Reading a series of nanobody variants against an OmpA family protein

The surface this nanobody covered, on an OmpA family protein from Rhodocyclales, was made of several helical stretches, a loop and a phenylalanine on a strand, with hydrophobic side chains lying among charged and polar ones. All structures and outcomes here were computed rather than measured, so each change in binding reflects how a model rated that variant's interface.

Target sequence: MKLVQRCGIAATVLLLAACGQAPVRTTGQADAVSPVAQEEKALPPVADKPSEAQIMAQVNLDNSVFFPAGGTELDAASLKRLAALAERLKAMEEGIVTLHGYTDHLGSPSYNLAIAEQRVNAVATALRRNGIAATQIRRNAVGSERVPAACRSVQCRRLMRRVELVFGE

Starting nanobody: QLQLVETGGGLVKPGGSLRLSCVVSGFTIDDYGMAWVRQAPGKELEWVSSILGFIGASYYEDSVKGRFTISTDNAKNTLYLQMSSLKPEDTAVYYCARNGRLMVEFYYWGQGTQVTVSS

Numbering runs sequentially along each chain, without an antibody scheme. At the start, Asp31 in CDR1 formed a salt bridge with target Lys80. In CDR2, Phe54 lay against target Phe66 and Arg81, and Tyr59 against target Met56, Gln155 and Leu159. CDR3 followed the target loop around Leu61, with its Arg98 paired to target Asp62. Each mutant was built on the best design so far and compared with it.

The first mutant, L52M+Y59W+G100M+V104K, was predicted to weaken binding. Met52 reached beyond target Leu61 to Phe66 and Leu159, Met100 added packing on target Asn60 and Asp62, and Lys104 settled against target Ala57. However, Trp59 lost the tyrosine's packing and hydrogen bond at target Gln155, and binder Asn99 left target Leu61 as the pose moved. The extra bulk apparently did not make up for those losses.

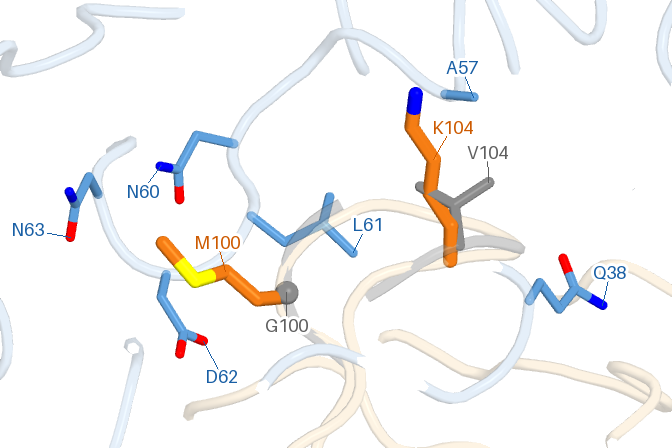
V104K and G100M near target Ala57, Asn60 and Asp62, with the old binder laid onto the new pose, old side chains gray, new ones orange and target residues blue. The close-ups each come from a single predicted structure, whose polar contacts are dashed; the description keeps to bonds found in a majority of the models.

For G56R+Y107D, modelled binding was greatly diminished, and no reliable pose emerged. The backbone of binder Gly56 had hydrogen bonded to target Arg158, while Tyr107 had only grazed target Asp62. Both mutations could have brought like charges together, so I suspect repulsion.

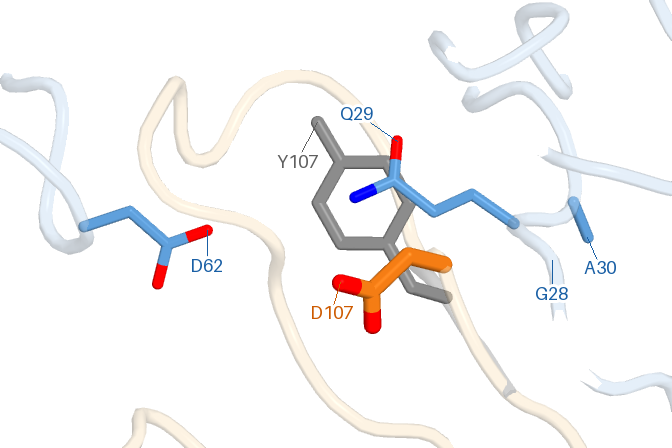
Y107D laid onto the earlier pose, near target Gln29 and Asp62.

The predicted outlook for L52F+Y59R+N99Y+F106D was strongly negative, and the binder could not be placed with confidence. Its Leu52 and Asn99 had both rested on target Leu61, where larger rings may have been crowded. The mutations also put charges in place of Tyr59 and Phe106, which had covered target Leu159 and Leu3, respectively.

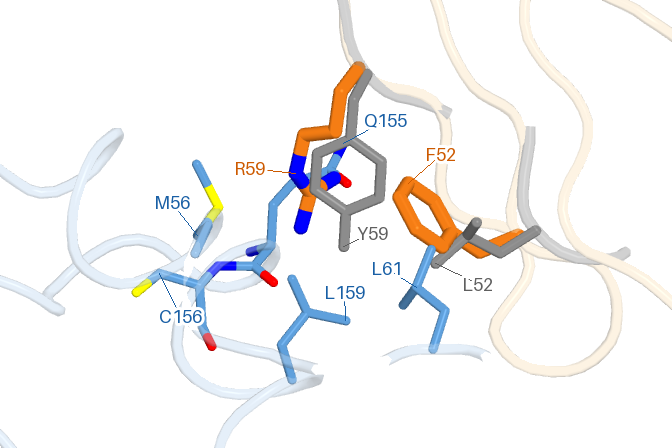
Y59R and L52F laid onto the earlier pose, with target Met56, Leu61, Gln155 and Leu159.

With Y32K+G33A+F54Y+Y108H installed, the nanobody was predicted to be a better binder, and it became the best design so far. Ala33 put a methyl group against target Leu61, where glycine had made no lasting contact, and Tyr54 kept the ring packing on target Phe66 and Arg81. Lys32 and His108 made little or no contact. In the shifted pose, binder Thr28 gained a hydrogen bond and Asp30 a salt bridge to target Lys80. Covering more of the leucine plausibly helped, although the alanine was not tested alone.

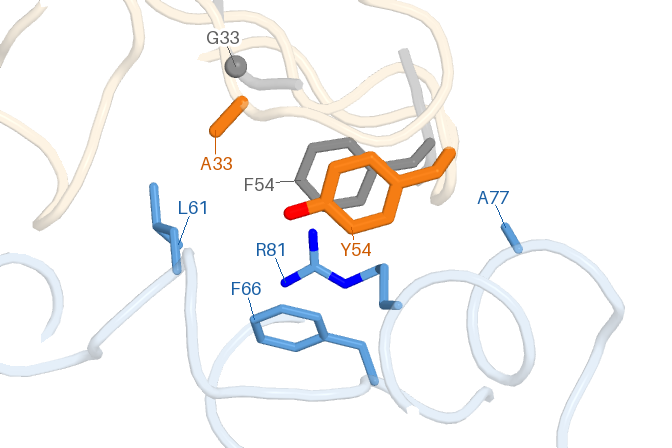
F54Y and G33A with target Leu61, Phe66, Ala77 and Arg81.

Y59N+L102T came out as likely much looser than that design, with no dependable pose. Binder Leu102 had lain against target Leu61, and Tyr59 had spanned target Met56, Gln155 and Leu159. Shorter, more polar side chains probably covered this largely hydrophobic surface poorly.

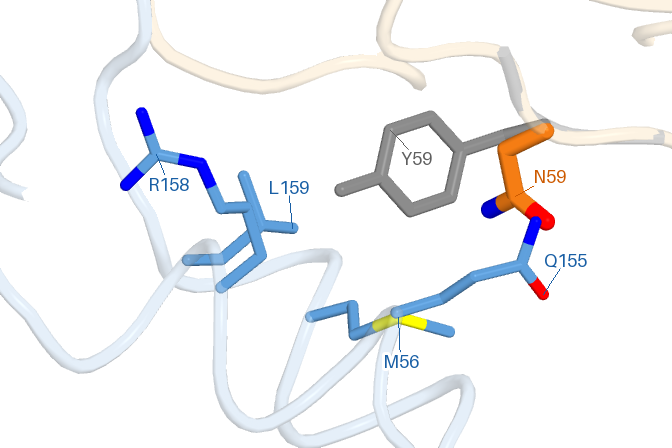
Y59N laid onto the earlier pose, beside target Met56, Gln155 and Leu159.

Introducing Y54F+G100V increased the predicted affinity, and both mutations were carried forward. Phe54 packed on target Phe66 and Arg81 as the tyrosine had, suggesting that the hydroxyl was dispensable. Val100 kept the glycine's backbone hydrogen bond with target Leu61, while binder Asn99 lost its packing there as the pose shifted. These contacts do not explain the gain, though valine may have made CDR3 less flexible.

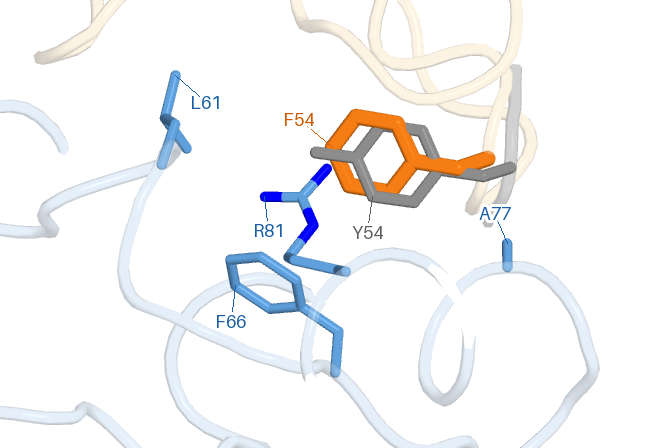
Y54F among target Leu61, Phe66, Ala77 and Arg81.

L102P+F106L was expected to weaken binding severely. Pro102 still touched target Met56 and Leu61 and added target Ala57, while position 106 gave up only a glancing contact with target Glu39. The pose moved, and binder Ser58 lost its backbone hydrogen bond to target Gln155. That seems little for so large a drop, so proline's restricted backbone may have strained CDR3.

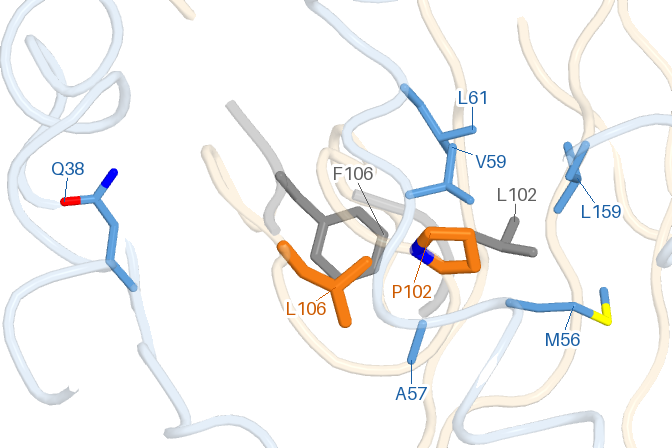
L102P and F106L with target Met56, Ala57, Leu61 and Leu159.

In mutant T28S+S58R+Y59D+N99Y, computed binding fell sharply and the pose became uncertain. Binder Thr28 and Asn99 had been making little or no contact, whereas Ser58 and Tyr59 had both hydrogen bonded to target Gln155. Swapping the tyrosine ring for a carboxylate beside target Met56 and Leu159 is my main suspect, though bulk at 58 or 99 could also have interfered.

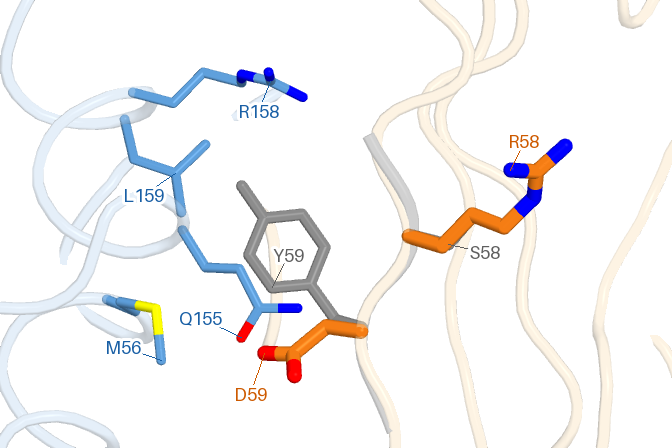
Y59D and S58R laid onto the earlier pose, near target Met56, Gln155, Arg158 and Leu159.

For Y59D+L102F, the modelled outlook was very poor. Asp59 merely brushed target Met56 and lost the tyrosine's contacts with target Gln155 and Leu159. Phe102 stayed on target Met56 but left Leu61, and binder Ala57 came off target Arg158. A short, charged side chain seemed unable to bridge the helices as tyrosine had.

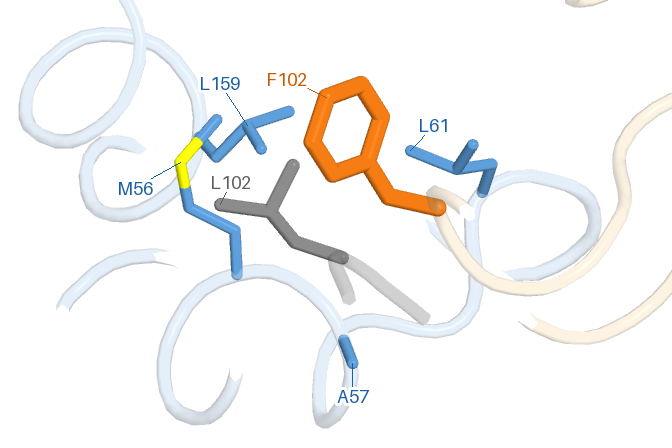
L102F with target Met56, Ala57, Leu61 and Leu159.

With S58D+Y59W in place, the nanobody was predicted to be an inferior binder. Asp58 retained the backbone hydrogen bond to target Gln155. Trp59 covered the same residues as tyrosine but lacked its hydrogen bond to that glutamine's backbone. Binder Leu52 and Val104 gained packing on target Phe66 and Met1, respectively, while binder Ala57 left target Arg158. Both tryptophan mutants suffered less than those with a polar or charged residue at 59, which suggests that an aromatic ring did part of tyrosine's job.

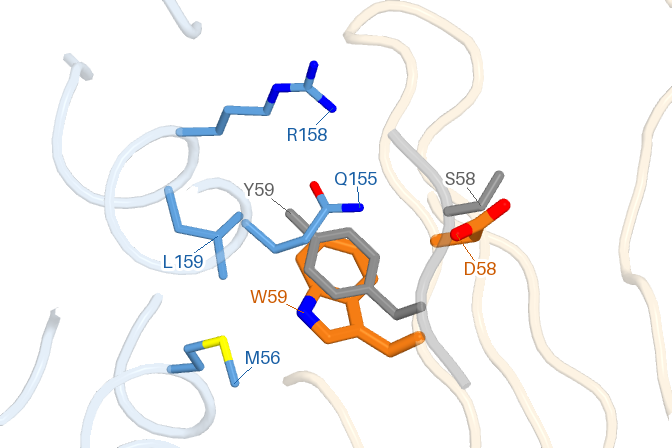
Y59W and S58D beside target Met56, Gln155, Arg158 and Leu159.

F54E+Y59E+L102I+Y107H was computed to be far looser than the best design so far, and it yielded no trustworthy pose. Binder Tyr107 had made no lasting contact, and isoleucine kept position 102 hydrophobic. The glutamates were the likelier cause, since they put charges where rings had covered target Phe66, Met56 and Leu159.

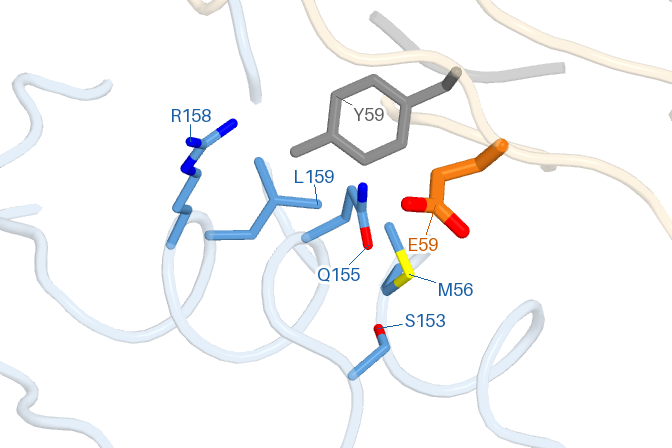
Y59E with target Met56, Gln155, Arg158 and Leu159.

Introducing D31I+G56H+N99D+R101Y decreased the predicted affinity. Ile31 kept the backbone hydrogen bond to target Arg81 and added packing there and on Lys80, while His56 and Asp99 made little or no contact. Tyr101 lay along target Gln58, Val59 and Asn60, trading arginine's hydrogen bond to the Gln58 backbone for one to Asn60. The contacts give no clear cause, though Asp99 may have been uncomfortable near target Asp62.

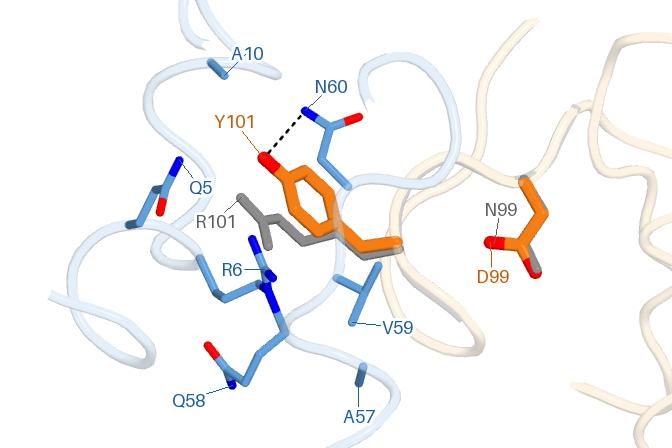
R101Y and N99D near target Gln58, Val59 and Asn60, with the old binder laid onto the new pose.

K32Y+M103R was predicted to strengthen binding, and it became the best design so far. The restored Tyr32 packed on target Asp62, whereas lysine had only skimmed target Arg81. Arg103 rested on target Ala53 as methionine had, presumably through its aliphatic stem. As the pose adjusted, binder Ile55 gained a backbone hydrogen bond to target Arg158, and binder Asp30 lost its salt bridge with target Lys80. Either mutation could have been responsible.

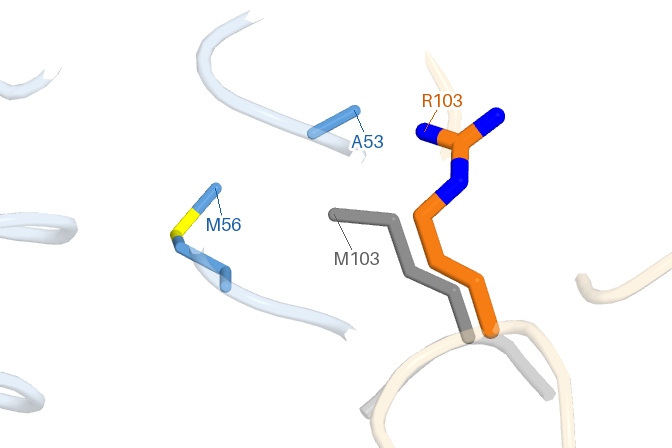
M103R beside target Ala53 and Met56.

For F54I+V100T, modelled binding was much diminished. Ile54 held on to target Phe66 but lost Arg81, and Thr100 kept its backbone hydrogen bond while losing valine's packing on target Asp62. CDR2 also gave up backbone hydrogen bonds to target Arg158 and Gln155, and its Tyr59 left target Leu159. A flat ring at 54 may fit against both phenylalanine and arginine in a way that a branched chain cannot.

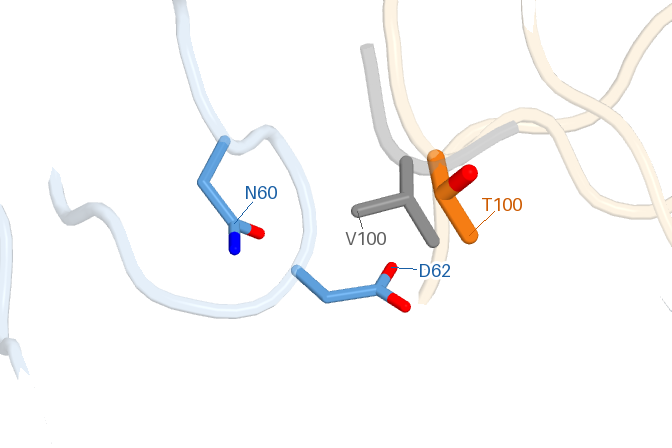
V100T with target Asn60 and Asp62.

The computed outlook for F54E+R98K was strongly negative, with no convincing pose. Lysine kept the charge that binder Arg98 had offered target Asp62, but with less reach and different hydrogen bonding geometry. Glu54 might in principle have paired with target Arg81, yet it removed the ring from target Phe66, probably the greater cost.

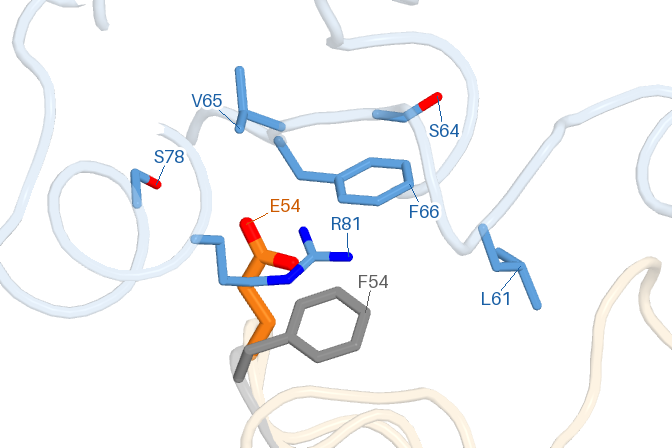
F54E laid onto the earlier pose, among target Leu61, Phe66 and Arg81.

With D31G+A57G installed, the nanobody was expected to be a poorer binder. Gly31 kept the backbone hydrogen bond to target Arg81 but lost the salt bridge and packing with Lys80. Gly57 scarcely reached target Arg158, where alanine had packed, and binder Ile55 lost its hydrogen bond to that arginine. Lost side chain contacts and floppier loops could both have contributed.

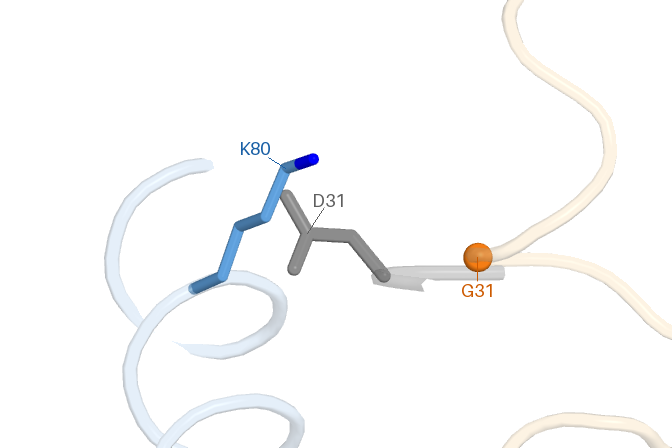
D31G next to target Lys80.

F54Y+A57V came out as likely on par with the best design so far and was not carried forward. Tyr54 kept the ring contacts and added a hydrogen bond to the backbone of target Leu61, but Val57 only grazed target Arg158. Binder Ile55 and Ser58 lost their backbone hydrogen bonds, Tyr59 left target Met56, and binder Glu105 approached the like charge of target Glu40. Gains and losses may have cancelled.

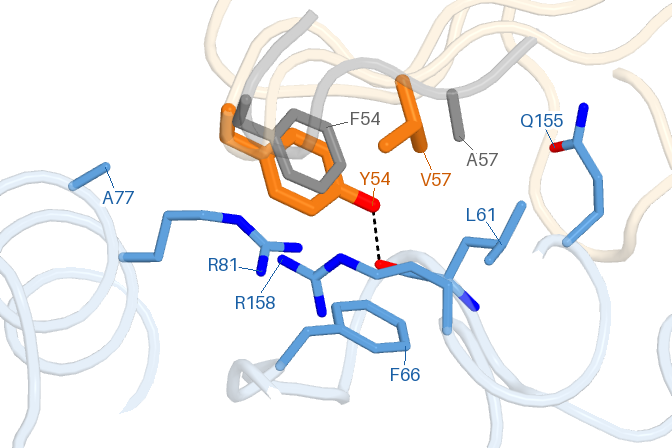
F54Y and A57V with target Leu61, Phe66, Arg81 and Arg158.

Introducing D31W+A33F+F54Q+Y107W greatly decreased the predicted affinity and left the pose unresolved. Trp31 could not replace the salt bridge to target Lys80, and Gln54 offered no ring to target Phe66. Phe33 may have overfilled the space beside target Leu61, while the effect of enlarging Tyr107, which had rested on target Ala37, was unclear.

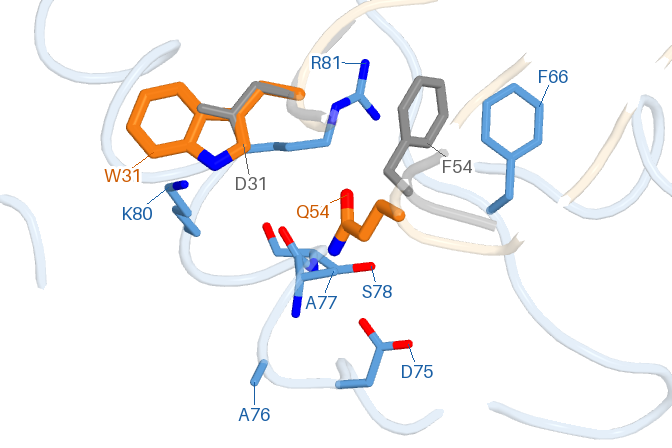
D31W and F54Q laid onto the earlier pose, near target Phe66, Lys80 and Arg81.

The best design overall was the one produced by K32Y+M103R, and it was predicted to bind far better than the start. Because positions 32 and 54 had returned to their starting residues, its net change was G33A+G100V+M103R. Its interface was modelled with confidence.

Final nanobody: QLQLVETGGGLVKPGGSLRLSCVVSGFTIDDYAMAWVRQAPGKELEWVSSILGFIGASYYEDSVKGRFTISTDNAKNTLYLQMSSLKPEDTAVYYCARNVRLRVEFYHWGQGTQVTVSS

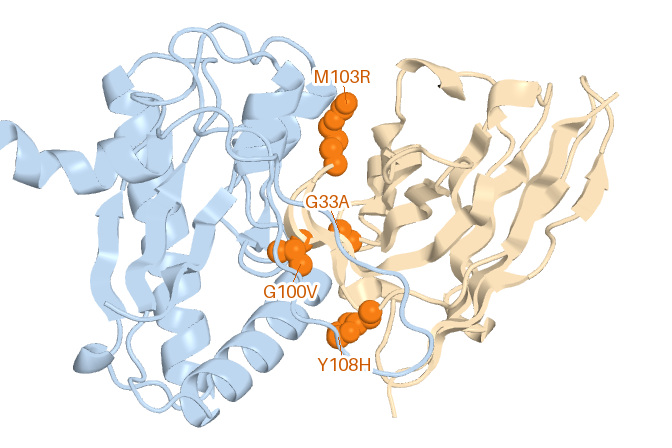
The whole final complex, with the target pale blue, the binder pale orange and the side chains that differ from the start as orange spheres.

Since every mutant combined mutations, preferences at single positions remain inferences. The predictions favored aromatic anchors in CDR2: phenylalanine or tyrosine at 54 against target Phe66 and Arg81, and tyrosine at 59 to cover target Met56 and Leu159 while hydrogen bonding to the Gln155 backbone. Around target Leu61 and Met56, they favored modest hydrophobic side chains, namely binder Ala33, Leu52 and Leu102, along with Val100 and its backbone hydrogen bond. The preferred design also paired binder Asp31 with target Lys80, set Arg98 and Tyr32 against target Asp62, and rested binder Ala57 on target Arg158 and Arg103 on target Ala53. The predictions argued against nonaromatic residues at 54 or 59, especially charged ones, and more tentatively against replacing Leu102, adding bulk at 56 or stripping positions 31 and 57 down to glycine.